Student: The target is shikimate kinase from Paenibacillus oryzisoli, possibly just one domain: MNIVLIGMSGAGKSTLGVLLAKALGMDFVDTDIVIQKREGKLLQEIIDHDGIERFLAIEESTVSELQLKDCVISTGGSVIYSDKAMNILQQHGQIIYLHVPYEEIQRRLINVTTRGIVIKKGNTLKDVYEERVPLYTKFSDITIDCSNKDIEQCISEMIKKVQGRH

The starting binder is a nanobody, numbered sequentially along its chain: QVQLQESGGGLVQAGGSLRLSCAASGRSIRYARLGWYRQAPGKERELVATIYFSGITNYADSVRGRFTIARDNAKNTVYLQMNSLNPEDTAVYYCNALDLNIIRFTGIDYWGQGTQVTVSS

The predicted pose of the binder on its target:
Amino acid sequence: MNIVLIGMSGAGKSTLGVLLAKALGMDFVDTDIVIQKREGKLLQEIIDHDGIERFLAIEESTVSELQLKDCVISTGGSVIYSDKAMNILQQHGQIIYLHVPYEEIQRRLINVTTRGIVIKKGNTLKDVYEERVPLYTKFSDITIDCSNKDIEQCISEMIKKVQGRH
Amino acid sequence: QVQLQESGGGLVQAGGSLRLSCAASGRSIRYARLGWYRQAPGKERELVATIYFSGITNYADSVRGRFTIARDNAKNTVYLQMNSLNPEDTAVYYCNALDLNIIRFTGIDYWGQGTQVTVSS
């Protein structure tokens, strides 16, 4: 049974995912890394050169073709646009939505380097956030909010909720 | 560059229905957030309804249950079905496309010229 992390960019999926995998003695996979290795390109290059439609198709096929067992899987923020990918992930694992309030996502993404990401003063990010929250909620089995917790508290809560299921 | 053209406005009796259409040209609006806004005389432009690429919709409270927004990506078109119209719905209705980069969180707004909807009592 896999554990799948979904949520906005900046939610901490890979950081918390690695620590969760270590705590549970599980493998860890980041689907963005799998995409980059499969395509031989960075995500930014795929988006810039091939476009968003092609990127979403690559993400869908990459996630749909994963054959992982007892693995913590960190996903990209856009994975929830694919019903096919999400249905496969749900069949083989529990879905944890790492919820972070919009204002905190905005703060975290403003601090991202200027090399690849430019955040306009909240308007477009807020639109994407408002669209995606219902989708993350729809697909999730467990929702965890770590915005006011340190990392140790977050991992402990995640473990409790995953291991506390009957 | 995207150009938006509204149609379907006009005069209608209270309780009646209208369907607005907005056709886009120049570029696909498949990944845009699409919307309808309205402006009555002497009032600020206000949101009526939006629809995202994923199909998620939002409605102003004043129109919820009476208006339905829909998109047809194959026709590069967004619609607003307006039922149970009342005189307070009288306004110029504007089509909006927010051309979102859903990965980089950037975007450009495009607006139509507007279409008049008049609801008589």
């Amino acid at each position: 049974m896999n554990i799948v992390l979904i949520g906005m960019s900046g939610a901490g999926k890979s950081t918390l995912g690695v620590l969760l995998a270590k705590a549970l003695g599980m493998d860890f996979v980041d689907t963005d890394i799998v995409i980059q290795k499969r395509e031989g390109k960075l995500l930014q290059e795929i988006i810039d050169h091939d476009g968003i439609e092609r990127f979403l198709a690559i993400e869908e096929s990459t996630v749909s073709e994963l054959q992982l067992k007892d693995c913590v899987i960190s996903t990209g923020g856009s994975v929830i646009y694919s019903d096919k990918a999400m249905n496969i992930l749900q069949q083989h694992g529990q879905i944890i939505y790492l919820h972070v309030p919009y204002e905190e996502i905005q703060r975290r993404l403003i601090n991202v380097t200027t090399r690849g990401i430019v955040i306009k003063k909240g308007n477009t990010l807020k639109d994407v956030y408002e669209e995606r929250v219902p989708l993350y909620t729809k697909f999730s089995d467990i929702t965890i909010d770590c915005s006011n917790k340190d990392i140790e508290q977050c991992i402990s809560e995640m473990i409790k909720k995953v291991q506390g299921r009957h | 560059q995207v150009q938006l053209q509204e149609s379907g406005g006009g005069l209608v009796q209270a309780g009646g229905s209208l369907r607005l259409s907005c056709a886009a040209s120049g570029r696909s609006i498949r990944y845009a957030r699409l919307g309808w806004y309205r402006q009555a005389p002497g009032k600020e432009r206000e949101l009526v309804a939006t629809i995202y690429f994923s199909g998620i919709t939002n409605y102003a409270d004043s129109v919820r249950g009476r208006f339905t927004i829909a998109r047809d990506n194959a026709k590069n078109t967004v619609y607003l079905q307006m039922n149970s119209l009342n005189p307070e719905d009288t306004a110029v209705y504007y089509c909006n496309a927010l051309d979102l980069n859903i990965i980089r969180f950037t975007g450009i707004d495009y607006w139509g010229q507007g279409t008049q909807v008049t609801v008589s009592s």

How does it sit?

Tutor: All structures and binding effects here are model predictions, so experiments might differ. In CDR1, R30 and R33 form salt bridges with the target's E53 and D127. CDR2 lies against the helix carrying target D127 and E131. CDR3 puts I102, I103 and F105 on hydrophobic patches, while R104 pairs with target D48.

Student: Binder R33 pairs with target D127, and F53 rests on target L56 and Y81. Do R33Y and F53I make the binder stickier?

Tutor: No, less sticky in the prediction. Y33 lies against D127, V128 and E131 and hydrogen-bonds to E131, but the salt bridge is gone. I53 leaves L56 and Y81, making only a backbone hydrogen bond to E131. Losing either the charge or the ring could explain it.

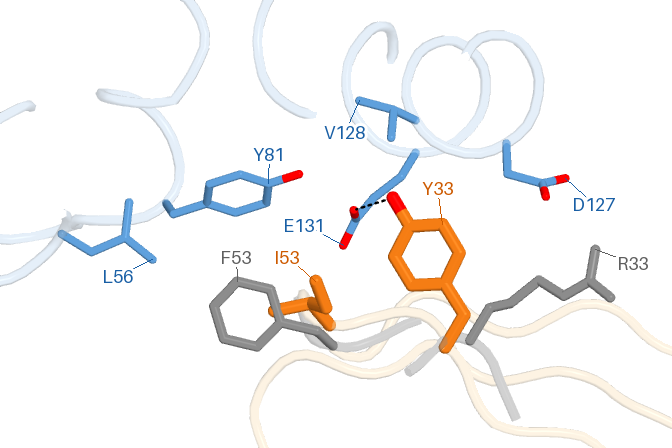
R33Y and F53I near target L56, Y81, D127 and E131, with old side chains gray, new ones orange and target residues blue. In every panel, a dashed line is a polar contact in that particular model; a bond that most other predictions lack is treated as absent in the text.

Student: Binder Y52 touches target D127 and E131. R104 pairs with D48 and hydrogen-bonds to G116's backbone. Should I order the Y52P, R104E mutant: better or worse than the baseline?

Tutor: Far worse in predicted binding, with no reliable placement on the target. Glutamate may repel D48, and proline may distort CDR2.

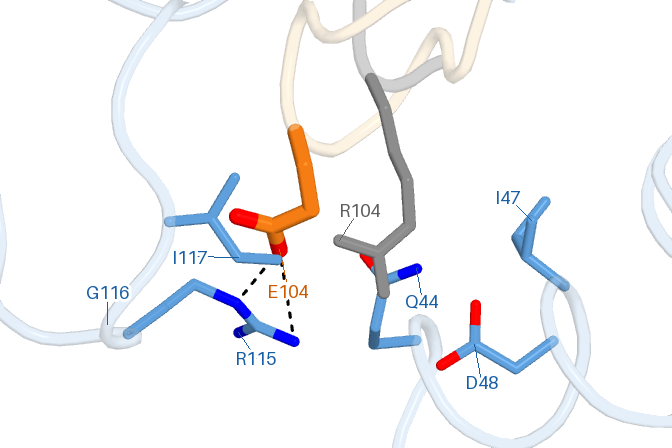
R104E near target Q44, D48 and G116.

Student: Binder S54 hydrogen-bonds to target E131 and touches Y81, while I102 nestles against I52 and Y81. Tighter or looser after S54T and I102L?

Tutor: Much looser, the model predicts, and it cannot settle on a binding position. Both edits look conservative, but an added methyl or a shifted branch may not fit a snug site.

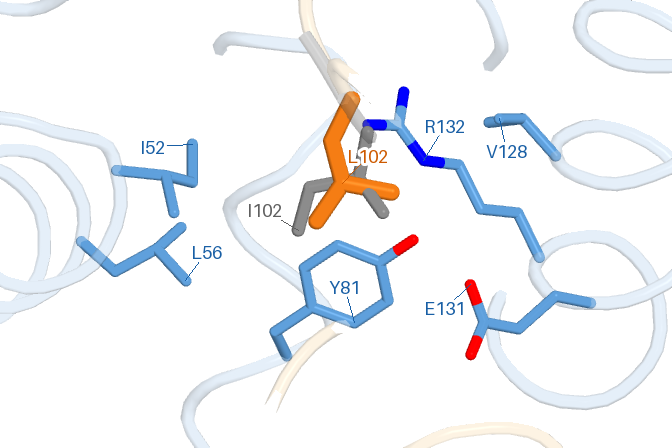
I102L near target I52, Y81 and R132.

Student: Binder F53 covers target L56 and Y81, and I56 meets E131, P134 and L135. Quick question: do F53H and I56Y improve binding?

Tutor: No, predicted binding falls sharply, and no trustworthy complex emerges. Histidine may be too polar for its patch, or tyrosine too bulky for its own.

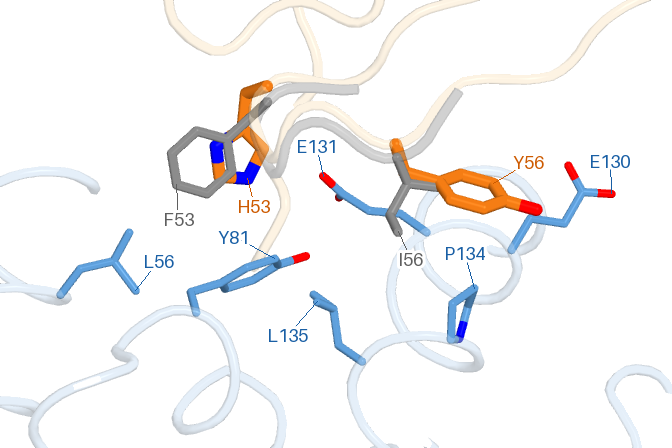
I56Y and F53H near target L56, Y81, P134 and L135.

Student: Binder I56 leans on target P134 and L135, and I102 on I52 and Y81. Predict the consequence of I56L and I102N for engagement.

Tutor: Probably much weaker engagement. L56 only grazes target E130 and E131, and N102 barely reaches its neighbours, though R104 gains Q44. Isoleucine's shape seems to matter at one or both positions, since even leucine features in poor mutants at each.

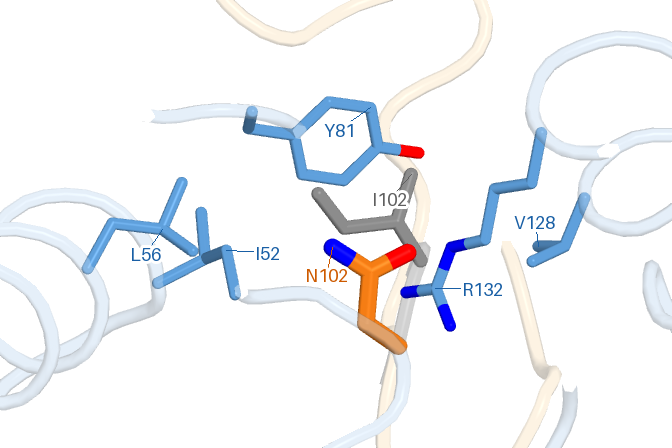
I102N near target I52, Y81, V128 and R132.

Student: Binder S54 bonds to target E131, R104 pairs with D48, and F105 sits among M8, I119, L125 and V128. Do S54W, R104Y and F105Y make it stickier?

Tutor: No, far less sticky by prediction, without a convincing pose. Tryptophan could crowd the serine's site, Y104 cannot form a salt bridge, and Y105 would bring a hydroxyl into greasy surroundings. Their effects cannot be separated.

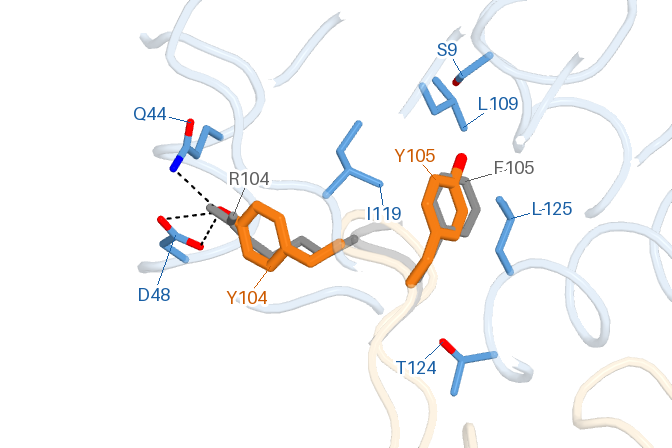
F105Y and R104Y near target D48, I119 and L125.

Student: In CDR3, L100 touches target T124, and N101 just brushes I52. Would the L100R, N101D mutant bind better or worse?

Tutor: Better; predicted binding improves, making this the baseline. R100 forms salt bridges with target D127 and E131, while D101 remains peripheral. Binder Y52 gains a hydrogen bond to D127, though S54 loses its backbone bond to E131. A positive charge beside this acidic helix is the likeliest benefit.

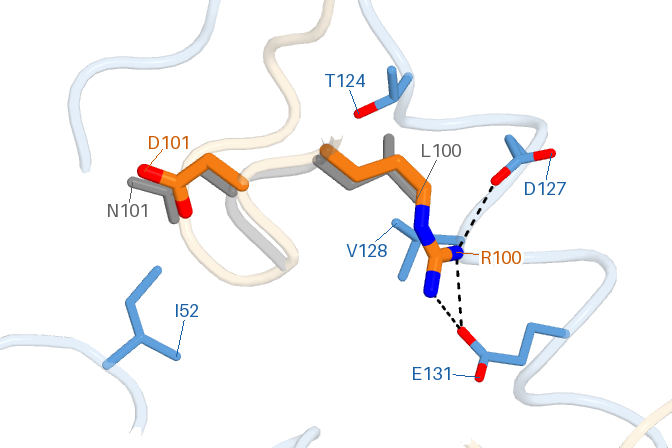
L100R and N101D near target T124, D127 and E131.

Student: Binder D101 skims target I52 and T124, and I108 has no lasting target contact. Tighter or looser after D101N and I108V?

Tutor: Tighter, as modelled, so both edits carry forward. N101 lightly touches target I47 and D48, V108 stays clear, and binder Y31 gains target I52. Removing a negative charge near D48 may help, but the contacts don't clearly explain the gain. The aspartate was evidently dispensable.

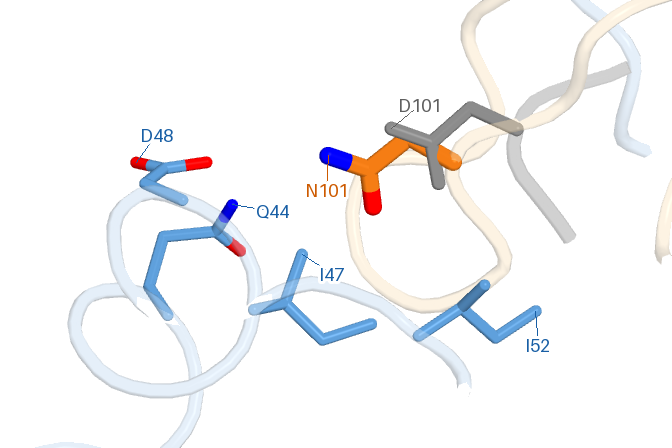
D101N near target I47, D48 and I52.

Student: Binder Y31 lies on target I52, E53 and L56, Y52 hydrogen-bonds to D127, and R100 pairs with D127 and E131. Do Y31F, Y52F and R100I improve binding?

Tutor: No, it is predicted to bind worse. F31 loses target I52, F52 keeps its packing without the hydrogen bonds, and I100 touches only T124. The lost salt bridges are a plausible cause, though the hydroxyls go too.

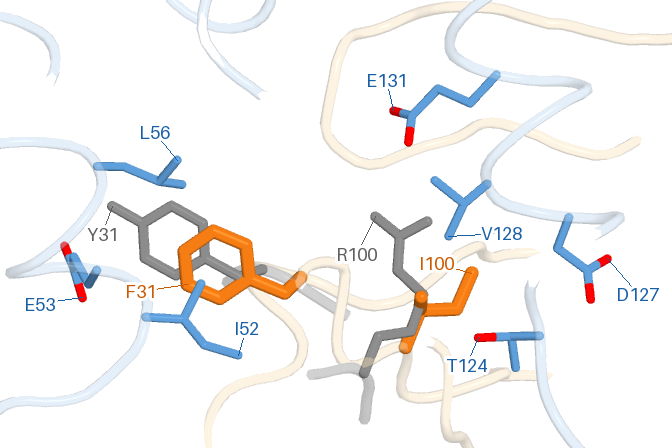
R100I and Y31F near target I52, E53, D127 and E131.

Student: Binder L98 rests on target D127, with Y31 and R100 placed as before. What do Y31F, L98R and R100I mean for engagement?

Tutor: Probably weaker engagement. R98 forms a salt bridge with D127, but I100 cannot pair with E131, F31 again loses target I52, and F105 leaves M8. An arginine at 98 apparently doesn't make up for the other changes.

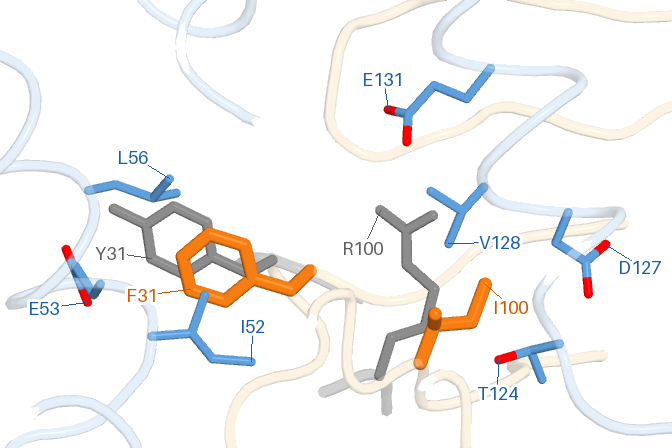
R100I and Y31F near target L56, T124, D127 and E131.

Student: Binder S54 sits against target Y81 and E131, while N101 hardly touches I47 and D48. Do S54Y and N101L make it stickier?

Tutor: No, predicted stickiness drops steeply, leaving no dependable pose. Threonine, tryptophan and tyrosine at 54 all accompany large losses. That suggests little room there, although each comes with other edits.

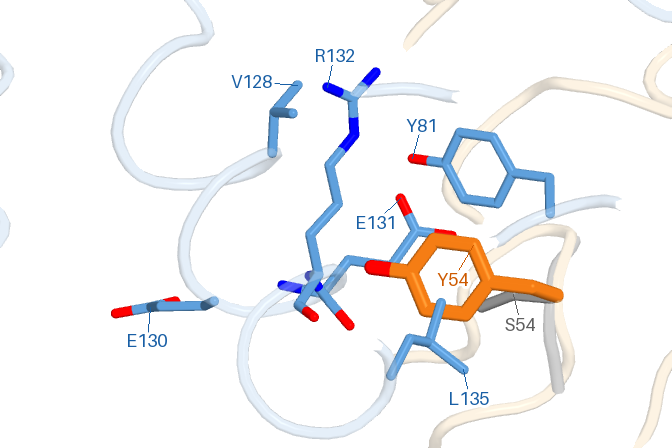
S54Y, laid onto the baseline's pose, near target Y81, E131 and L135.

Student: Binder Y31 covers target I52, E53 and L56, A32 makes no steady contact, and Y52 bonds to D127. Is the Y31F, A32L, Y52F mutant better or worse?

Tutor: Better; computed binding improves, and it becomes the baseline. F31 keeps those neighbours, F52 still lies on D127 and E131, and F53 gains target I52. L32 stays off the target but might brace CDR1. The same phenylalanines appear in a weaker mutant with R100I, so retaining R100, adding L32, or both probably make the difference.

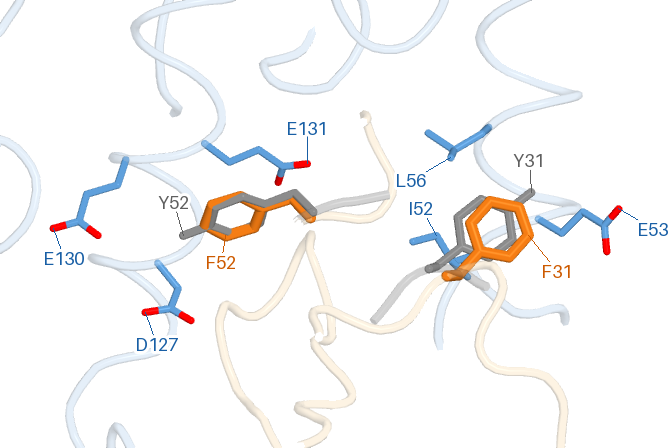
Y31F and Y52F near target I52, L56, D127 and E131.

Student: Binder F52 lies on target D127 and E131, L98 on D127, and R104 meets Q44 and D48. Tighter or looser after F52I, L98G and R104K?

Tutor: Much looser in the prediction, with no credible docking. Isoleucine lacks the ring's flat face, glycine removes packing and adds flexibility, and lysine keeps the charge without arginine's reach or hydrogen-bonding geometry. Any could contribute.

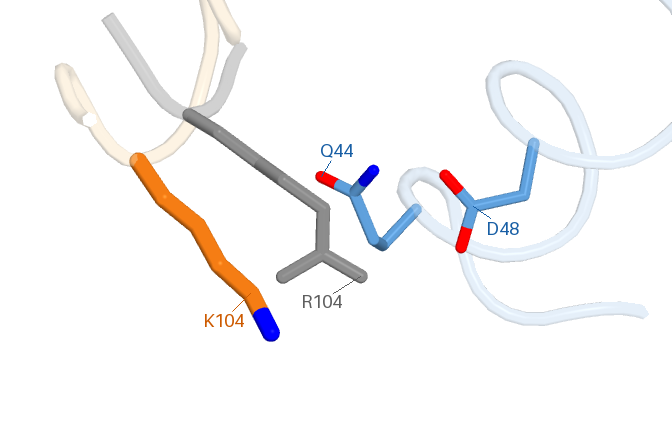
R104K near target Q44 and D48.

Student: Binder F31 touches target I52, E53 and L56. R100 now lies along T124 and V128 and pairs with E131. Do F31Y and R100L help binding?

Tutor: No, modelled binding is far worse. Y31 keeps the same neighbours, while L100 keeps the packing but loses the salt bridge. Binder S54, L98 and I102 also shed contacts. Every mutant that removes R100 fares worse, which points toward its charge, though none isolates it.

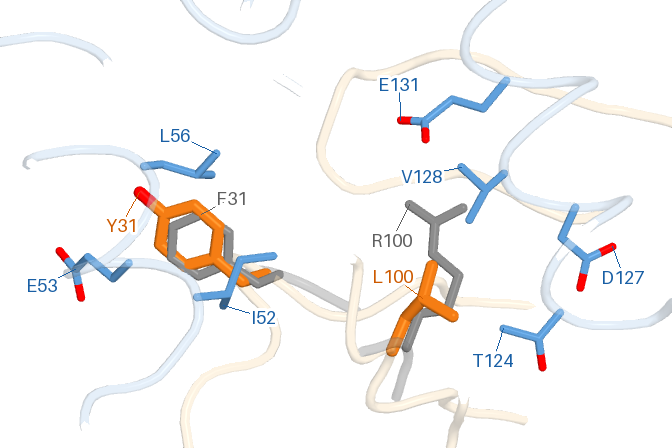
R100L and F31Y near target E53, T124, V128 and E131.

Student: Binder F105 sits among target M8, S9, L109, L125 and V128, and binder D109 grazes K121. Predict the consequence of F105I and D109L.

Tutor: Probably much weaker engagement. I105 touches T124, L125 and V128 but no longer reaches M8, S9 or target L109. The new leucine makes no steady contact. An underfilled pocket seems likelier to matter than losing the faint touch on K121.

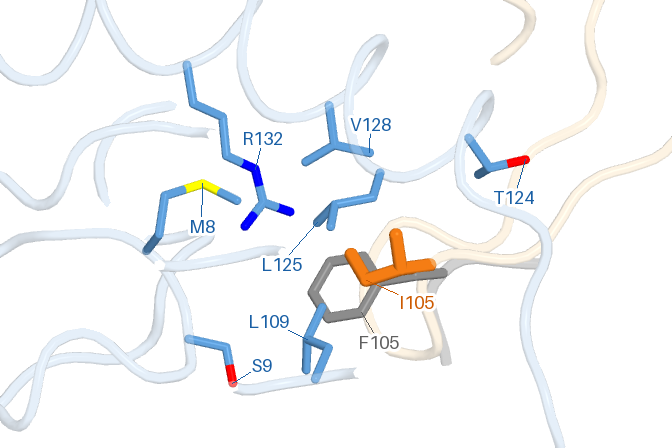
F105I near target M8, S9, L109 and L125.

Student: Which design is best overall?

Tutor: The one carrying Y31F, A32L, Y52F, L100R and I108V, with N101 restored. It has a confidently modelled interface and is predicted to bind far better than the start: QVQLQESGGGLVQAGGSLRLSCAASGRSIRFLRLGWYRQAPGKERELVATIFFSGITNYADSVRGRFTIARDNAKNTVYLQMNSLNPEDTAVYYCNALDRNIIRFTGVDYWGQGTQVTVSS

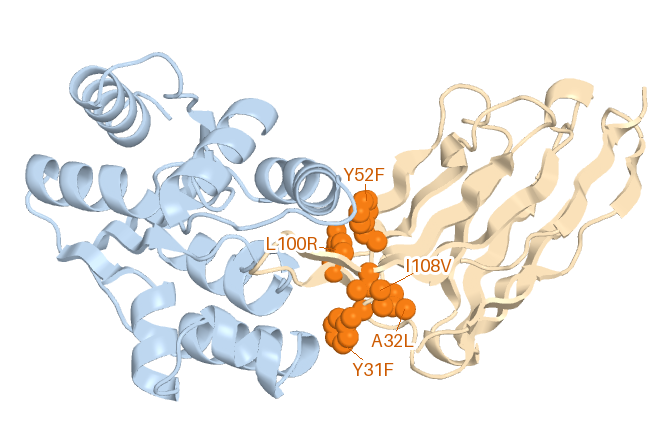
The final complex, with the target pale blue, the binder pale orange and side chains differing from the start as orange spheres.

Student: What does this target want from a binder?

Tutor: The predictions favor positive charges facing its acidic residues: binder R33 at D127, R100 at E131 and R104 at D48, where N101 also hydrogen-bonds in the final model.

They also favor closely fitted hydrophobic side chains. Binder F105 fills the pocket by target M8, L109 and L125. F31, F53 and I102 cover the patch formed by target I52, L56 and Y81, while I103 meets I47 and F55. Along the E131 helix, the preference is for an aromatic ring at 52, a small serine at 54 and isoleucine at 56.

They argue against removing those arginines, enlarging S54, shrinking F105 or making the hydrophobic contacts polar. Even conservative swaps deserve caution, and because the edits come in groups, each single-position preference remains an inference.